A Minibinder Against a Rhodanese-like Domain: Reading an Interface One Change at a Time

A tryptophan lies exposed on one helix of the target, broad, flat and largely nonpolar, and it is the natural place to begin reading this interface. Around it sit arginines that can pair with acidic side chains, a few leucines and valines that offer greasy contact, and an acidic patch that favors positive charge. The target is a rhodanese-like domain-containing protein from Vulcanisaeta, and the binder is a minibinder of 63 residues folded into three helices.

Target sequence: MLGTSDVEIDHVPENAVVIDLRSRSEYEAWHYPGAVNVDVDELVSTAEAMGRDKVYVLYCSRGLSSRWGALELRRLGFKAFSIDINRLRRSS

Starting binder sequence: QSAFELFKEEVEEMVEEKSPEMVDEFEELMEKFKEAYRENPNFKPSAFLKALDKILDKAEALQ

Folding the sequences together gives this model.
């Protein structure tokens, strides 16, 4: 069932590339295991380097950068989703 | 429907839900963002996204 925000996902799919769009200090304090810290301004170039055969799952603190990033990556032909960081903290 | 318009709709719902008084300021920011996005092929969204965070902060404070 598609909701009003189909870019949002409630879990990390198997083999997804998880991207943390928060600051370096926030990332170093805690991040989802295996997440890569990427500046939102470098998101597109990072995804281009990593490939279109990946599924990208993005998170940030409030969901603005991650929703923007997922929609922009989708516009460019990538498979991308945004996930609420609070789902990730509870799953660890 | 464009990715920009989808993003705008999602954030507008968040702003309106918290404090409808902030919708006009949000609309002004989104028009500036739209023009910058369309005019600059090397557009960097970070400053815009920070401005949106501040709008949501103000909307939460008014809630």
């Amino acid at each position: 069932m598609l909701g009003t925000s189909d870019v949002e996902i409630d879990h990390v799919p198997e083999n997804a590339v998880v991207i943390d769009l928060r600051s370096r200090s926030e990332y170093e304090a805690w991040h989802y295991p295996g997440a890569v810290n990427v500046d939102v301004d470098e998101l597109v170039s990072t995804a281009e380097a990593m490939g279109r055969d990946k599924v990208y799952v993005l998170y940030c603190s409030r969901g603005l950068s991650s929703r923007w990033g997922a929609l922009e990556l989708r516009r460019l032909g990538f498979k991308a989703f945004s996930i609420d960081i609070n789902r990730l903290r509870r799953s660890s | 429907q464009s990715a920009f318009e989808l993003f705008k709709e999602e954030v507008e719902e968040m702003v309106e839900e918290k404090s409808p008084e902030m919708v006009d300021e949000f609309e002004e920011l989104m028009e500036k963002f739209k023009e910058a996005y369309r005019e600059n092929p090397n557009f960097k969204p970070s400053a815009f996204l920070k401005a949106l965070d501040k709008i949501l902060d103000k909307a939460e404070a008014l809630q």

No binding was measured for anything described here: the structures and the outcomes alike are computed predictions, and whether any of these designs really binds is unknown.

The tryptophan is the target's Trp68. In the starting model it was touched by the binder's Phe4 and Phe7 from helix 1, Phe33 and Tyr37 from helix 2, and Pro45 and Leu49 from helix 3. At one edge, the binder's Asp53, Asp57 and Glu60 formed salt bridges with the target's Arg62. At another, the binder's Lys44 and Ser46 met the target's Asp41. Each candidate below is compared with the best design so far, and its changes are stated first so that the reader can guess the result.

The first candidate carried Phe4→Arg, Val11→Arg, Phe33→Ile and Phe43→Leu. In the starting design, Phe4 and Phe33 touched the target's Trp68, Val11 touched its Leu64, and Phe43, in a loop, had no lasting contact. The four-change variant was thought to leave this binder much less able to bind the target, so the starting design was kept. None of the four new side chains held a lasting contact, and the binder shifted in its modelled position. A likely reason is that charged arginines are poor replacements for nonpolar side chains on a greasy surface, though the changes cannot be separated.

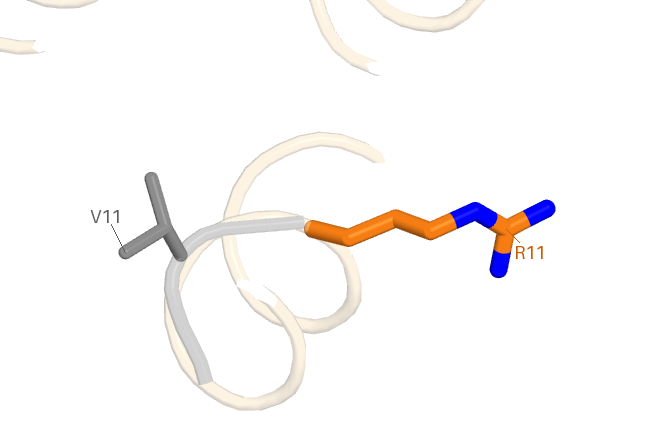
Val11→Arg, with the old side chain in gray and the new one in orange; target residues are blue in these close-ups, but none lies near enough to be drawn here. Dashes in these pictures mark polar contacts in a single prediction; the description keeps to bonds found in a majority of the models.

The next candidate combined Leu6→Met, Tyr37→Phe, Lys44→Gln and Pro45→Arg. Leu6 touched the target's Leu71. Tyr37 lay against Trp68 and Glu72 and hydrogen-bonded to Glu72 and Arg75. Lys44 touched Asp41, and Pro45 touched Val40, Asp41 and Trp68. With these changes in the binder, predicted affinity for the target fell sharply, and none was carried forward. The modelled complex was too uncertain for new contacts to be read. Losing tyrosine's hydroxyl, and with it the hydrogen bonds, may have contributed, but no single change can be blamed.

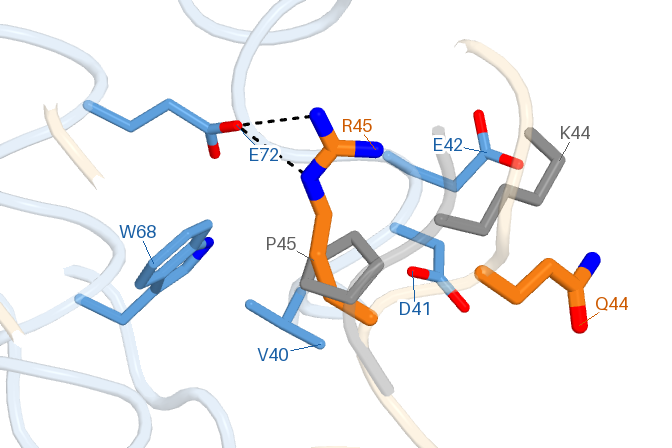
Pro45→Arg and Lys44→Gln, with the target's Val40, Asp41, Glu42, Trp68 and Glu72.

Ala47→Glu came alone. Ala47 is in helix 3 and had no lasting contact with the target. The candidate was flagged as probably indistinguishable from the best design so far, which stayed unchanged. Glu47 made no lasting contact either, which fits a position that plays little direct part in the interface.

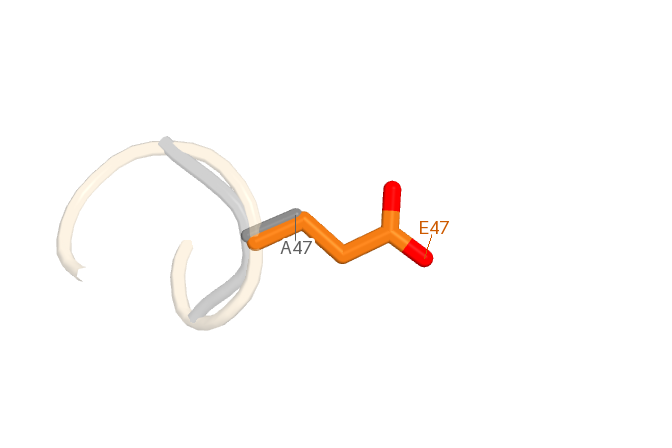
Ala47→Glu, with no target residue near enough to be drawn.

Another single change, Phe4→Met, returned to the helix 1 phenylalanine that touched the target's Trp68. With methionine swapped in, the binder was predicted to end up binding much like the best design so far, and the change was not kept. Met4 still touched Trp68. Both side chains are large and nonpolar, which probably explains why one could stand in for the other.

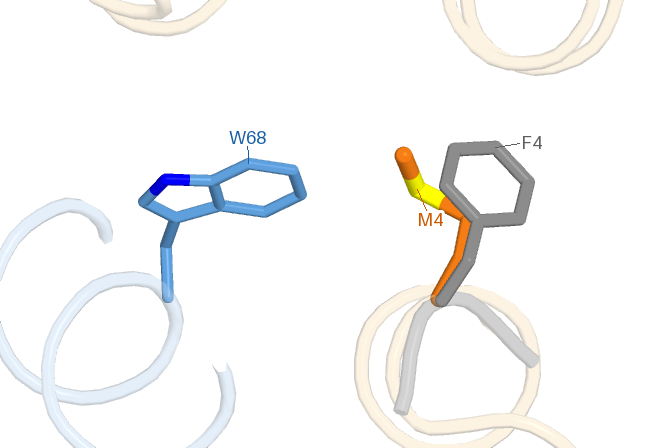
Phe4→Met beside the target's Trp68.

Ala3→Met and Leu6→Asp were then tried together. Ala3 touched the target's Leu71 and Arg75, and Leu6 touched Leu71. The pair was thought to leave this binder just as able to bind the target, and the best design so far stood. Met3 reached Trp68, Leu71, Glu72 and Arg75, while Asp6 kept its contact with Leu71 and gained a salt bridge with Arg75. Elsewhere, the binder's Phe33 and Tyr37 lost their contacts with Trp68, and Tyr37 lost its hydrogen bond to Glu72. The gains and losses may simply have offset each other.

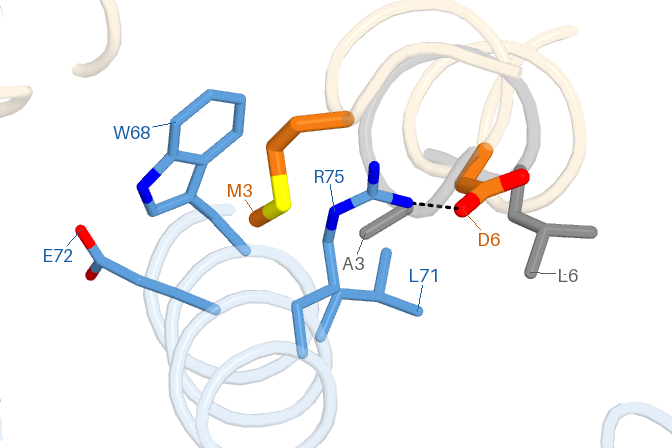
Ala3→Met and Leu6→Asp, with the target's Trp68, Leu71, Glu72 and Arg75.

Glu60→Asn was tested alone near the end of helix 3, where Glu60 formed a salt bridge with the target's Arg62. With asparagine there, predicted affinity for the target fell, plainly though not drastically, and Glu60 was retained. Asn60 made only marginal contact with Arg62. Asparagine carries no charge, so the lost salt bridge is the likely reason.

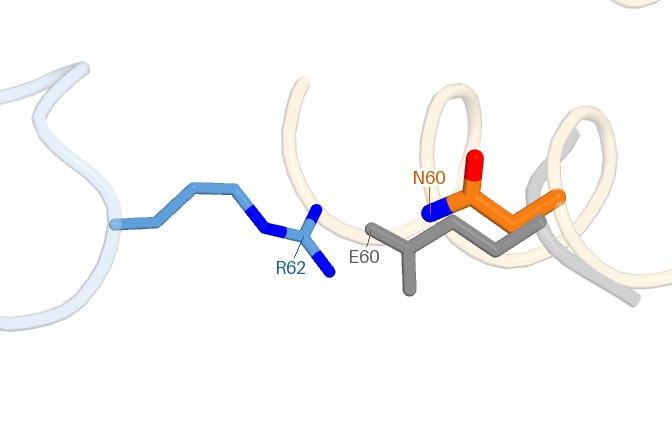
Glu60→Asn beside the target's Arg62.

The following candidate held Ala3→Phe, Glu10→Asn, Lys44→Ala and Leu49→Tyr. Ala3 touched Leu71 and Arg75 on the target. Glu10 hydrogen-bonded to Ser5 and formed a salt bridge with Arg67. Lys44 touched Asp41, and Leu49 touched Val40, Ser65 and Trp68. The set was flagged as probably far looser than the best design so far, and it was dropped. The model gave no dependable new contacts. Removing charge at positions 10 and 44 could have hurt, but so could the added bulk at 3 and 49.

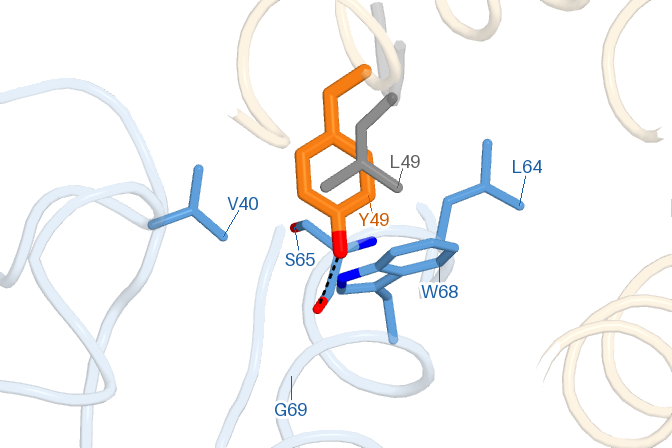
Leu49→Tyr, with the target's Val40, Leu64, Ser65, Trp68 and Gly69.

Leu49→Phe and Asp53→Thr, both in helix 3, came next. Leu49 had the contacts just described; Asp53 formed a salt bridge with the target's Arg62, touched Leu64, and hydrogen-bonded to Arg62 through its own backbone. With both swapped in, the binder was predicted to end up much weaker, so neither was kept. Phe49 held all the old contacts and added Leu64, but Thr53 met Arg62 only marginally. The loss of aspartate's negative charge is a plausible cause, though Phe49 cannot be cleared.

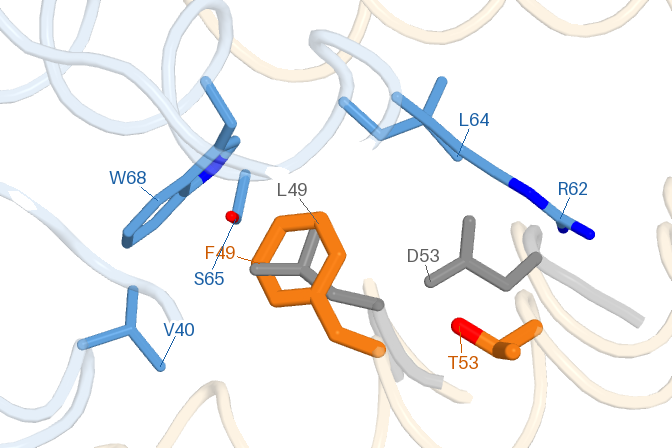
Leu49→Phe and Asp53→Thr, with the target's Val40, Arg62, Leu64, Ser65 and Trp68.

Glu10→Met and Lys44→Arg formed the next pair. Glu10 had its hydrogen bond to the target's Ser5 and salt bridge with Arg67, and Lys44 touched Asp41. The variant was thought to leave this binder better able to bind the target, and both changes were carried forward. Met10 touched Val7, Glu8 and Arg67, Arg44 formed a salt bridge with Asp41, and the binder's Phe43 gained contact with Trp68. Opposite charges at position 44 and greasy contact at position 10 both offer reasons, but the credit cannot be divided.

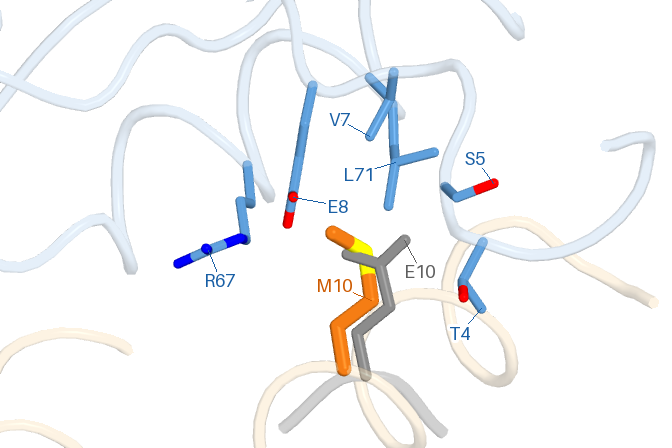
Glu10→Met, with the target's Thr4, Ser5, Val7, Glu8, Arg67 and Leu71.

On that new background, a candidate combined Leu6→Phe, Phe7→Tyr, Arg44→Tyr and Leu49→Phe. Leu6 touched the target's Leu71; Phe7 touched Leu64, Arg67, Trp68 and Leu71; Arg44 paired with Asp41; and Leu49 touched Val40, Leu64, Ser65 and Trp68. With these four changes, predicted affinity for the target fell sharply, and the best design so far was unchanged. Phe6 exchanged Leu71 for Thr4 and Ser5. Tyr7 kept its contacts and added a hydrogen bond to the backbone of Leu64, and Phe49 kept its contacts too. Tyr44 still touched Asp41 but, being uncharged, lost the salt bridge, which may be part of the cost.

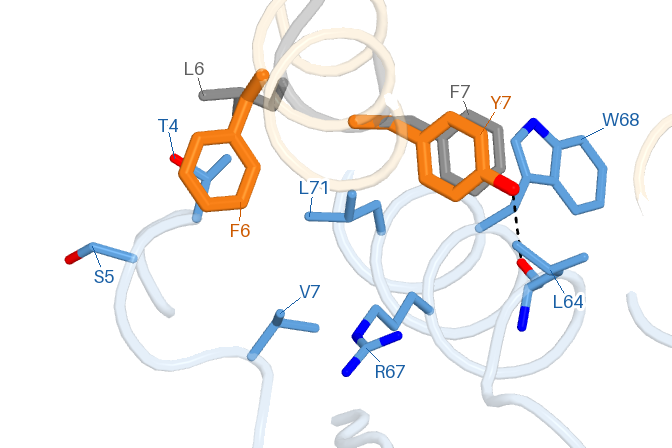
Phe7→Tyr and Leu6→Phe, with the target's Thr4, Ser5, Val7, Leu64, Arg67, Trp68 and Leu71.

Leu56→Trp was made alone in helix 3, where Leu56 touched the target's Arg62 and Leu64. It was flagged as probably far looser than the best design so far, and leucine stayed. Trp56 kept Arg62 but lost Leu64, and the binder's Met14 lost Leu64 as well. Tryptophan is much larger than leucine, and the space here probably did not suit it.

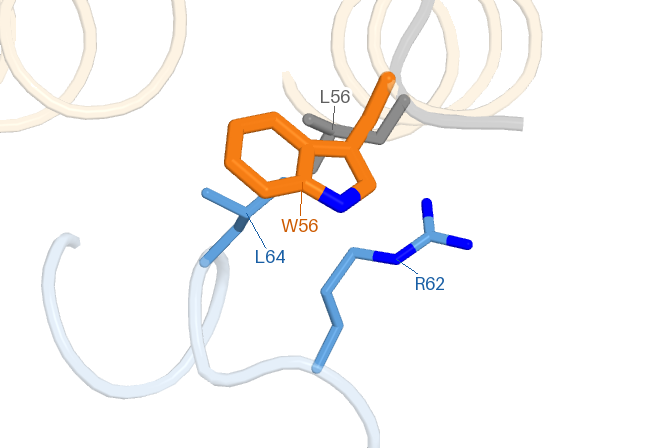
Leu56→Trp beside the target's Arg62 and Leu64.

Phe4→Ile and Phe7→Lys changed two aromatic residues of helix 1 together. Phe4 touched the target's Trp68, and Phe7 touched Leu64, Arg67, Trp68 and Leu71. With both swapped in, the binder was predicted to end up far weaker, and both phenylalanines were kept. No trustworthy placement of the new side chains emerged. A positive charge at position 7, near Arg67 and among nonpolar residues, is a likely problem, although Ile4 may have added to it.

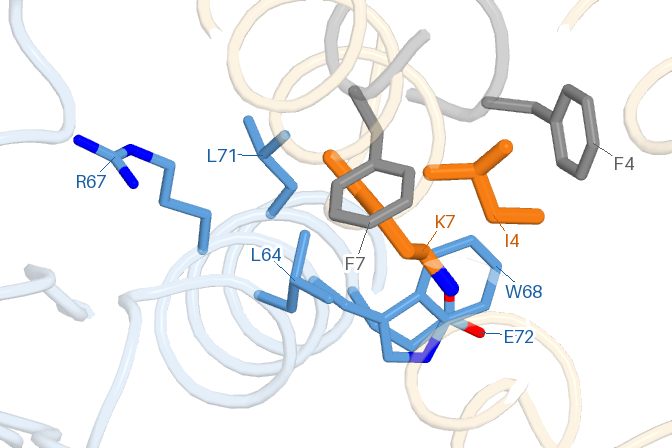
Phe7→Lys and Phe4→Ile, laid onto the earlier design's pose, with the target's Leu64, Arg67, Trp68, Leu71 and Glu72.

Leu6→Ile was then tried alone, at the position touching the target's Leu71. The variant was thought to leave this binder better able to bind the target, and Ile6 was carried forward. It kept Leu71 and added contact with Thr4. The two side chains are equal in size and equally nonpolar, so a slightly better fit of shape is the most that can be inferred.

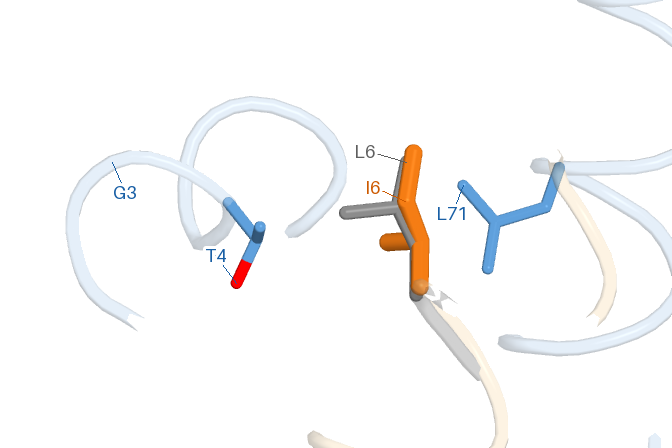
Leu6→Ile, with the target's Gly3, Thr4 and Leu71.

The next candidate carried Glu9→Asn, Phe48→His, Asp53→Glu and Ile55→Val. Glu9 and Ile55 had no lasting contact with the target. Phe48 touched Trp68, and Asp53 had its salt bridge and backbone hydrogen bond to Arg62 and its contact with Leu64. With the four changes in place, predicted affinity for the target fell sharply, and none was kept. His48 lost Trp68, while Glu53 kept Leu64 but lost both links to Arg62. Glutamate has the same charge as aspartate but is longer, so length may matter at position 53.

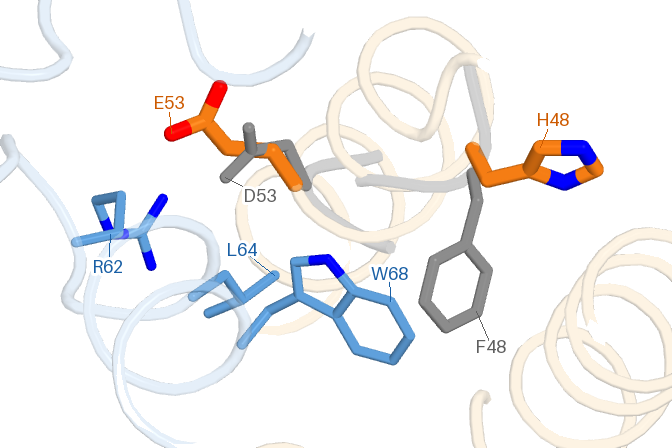
Asp53→Glu and Phe48→His, with the target's Arg62, Leu64 and Trp68.

Phe7→Asn and Phe48→His followed as a pair. Phe7 touched the target's Leu64, Arg67, Trp68 and Leu71, and Phe48 touched Trp68. The pair was flagged as probably far looser than the best design so far, and was not adopted. The model was too unsure to show what replaced the old contacts. Trading two nonpolar rings for more polar side chains probably weakened the greasy contact around Trp68.

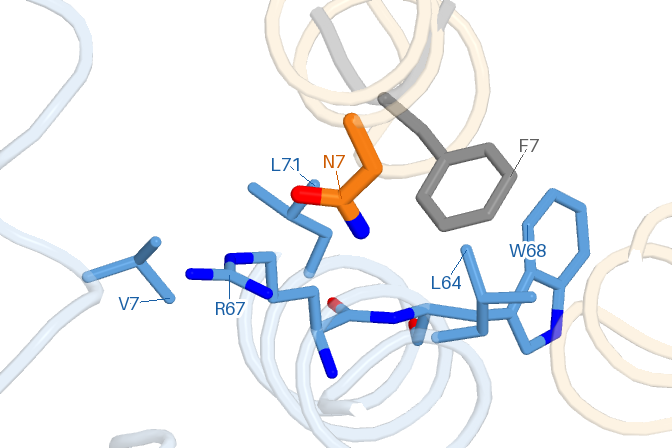
Phe7→Asn, laid onto the earlier design's pose, with the target's Val7, Leu64, Arg67, Trp68 and Leu71.

Glu13→Tyr and Glu60→Lys were combined next. Glu13 had no lasting contact, and Glu60 formed its salt bridge with the target's Arg62. With both swapped in, the binder was predicted to end up much weaker, and both glutamates stayed. Neither Tyr13 nor Lys60 held a contact. Lysine and arginine are both positive, so repulsion at Arg62 is a likely cause, though Tyr13 may have shared in it.

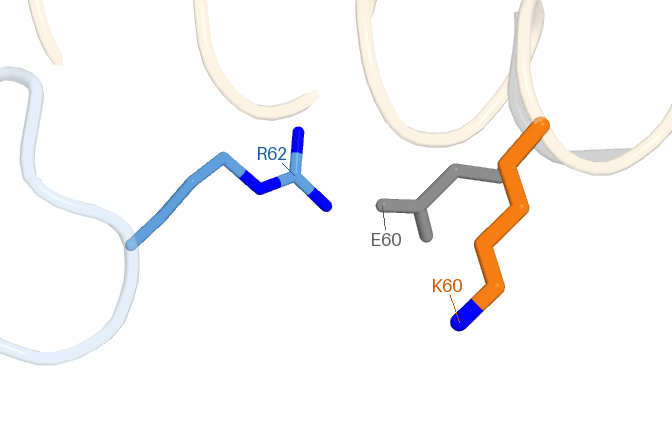
Glu60→Lys beside the target's Arg62.

Glu12→Arg, Glu13→Arg, Glu21→Lys and Val23→Leu came together, all at positions with no lasting contact with the target. The variant was thought to leave this binder better able to bind the target, and all four changes were carried forward. None of the new side chains gained a lasting contact. The binder's Phe33 regained Trp68 while Phe48 lost it. The contacts do not explain the improvement, and no one change can be credited.

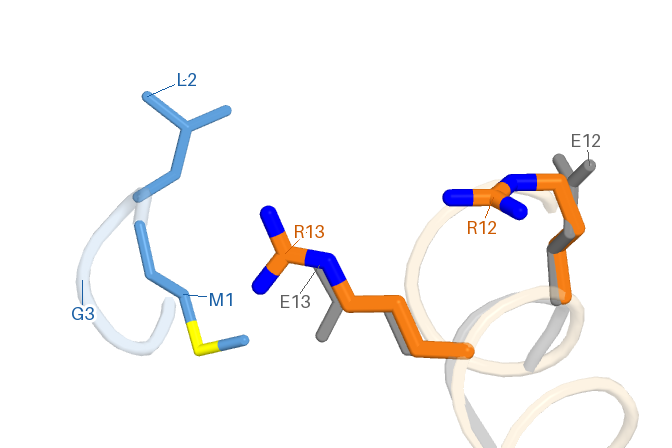
Glu13→Arg and Glu12→Arg, with the target's Met1, Leu2 and Gly3.

That last candidate was the best overall, predicted to be far better than the starting design. It carried Leu6→Ile, Glu10→Met, Glu12→Arg, Glu13→Arg, Glu21→Lys, Val23→Leu and Lys44→Arg.

Final binder sequence: QSAFEIFKEMVRRMVEEKSPKMLDEFEELMEKFKEAYRENPNFRPSAFLKALDKILDKAEALQ

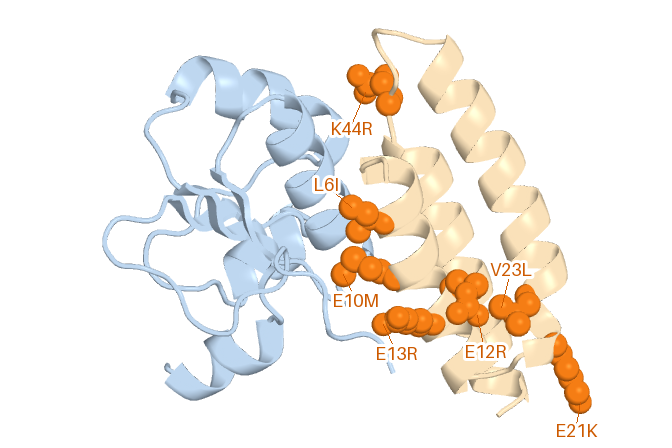
The whole final complex, with the target in pale blue, the binder in pale orange, and the side chains that differ from the start as orange spheres.

What the predictions favor for this target begins with a nonpolar cluster around its Trp68. The binder's Phe7 is the firmest example: tyrosine, lysine and asparagine there all appeared in much weaker candidates, though always with other changes. Position 4 wants a large nonpolar side chain, and methionine alone served about as well as phenylalanine. Position 49 is best left as leucine, since the candidates with tyrosine or phenylalanine fared badly, again in company. Position 6 favored isoleucine, and position 56 favored leucine over the bulkier tryptophan; both of those results came from single changes.

The target's Arg62 calls for negative charge. Glu60 was supported by a single change to asparagine, and lysine there also accompanied a large loss. Asp53 appears to matter too, since neither threonine nor the longer glutamate accompanied a good result. Asp57 also pairs with Arg62 but was never varied. At the other edge, the target's Asp41 favors a positive side chain at position 44, where arginine was part of an improvement, and in the final model it pairs with Glu42 as well. Methionine at position 10 arrived in the same step, so its own share is unknown.

Away from the contacts, position 47 tolerated a change, and added positive charge at positions 12, 13 and 21 accompanied a gain that remains unexplained. The things to avoid are charged or polar replacements in the nonpolar cluster, lost or reversed charge opposite Arg62, and extra bulk at position 56.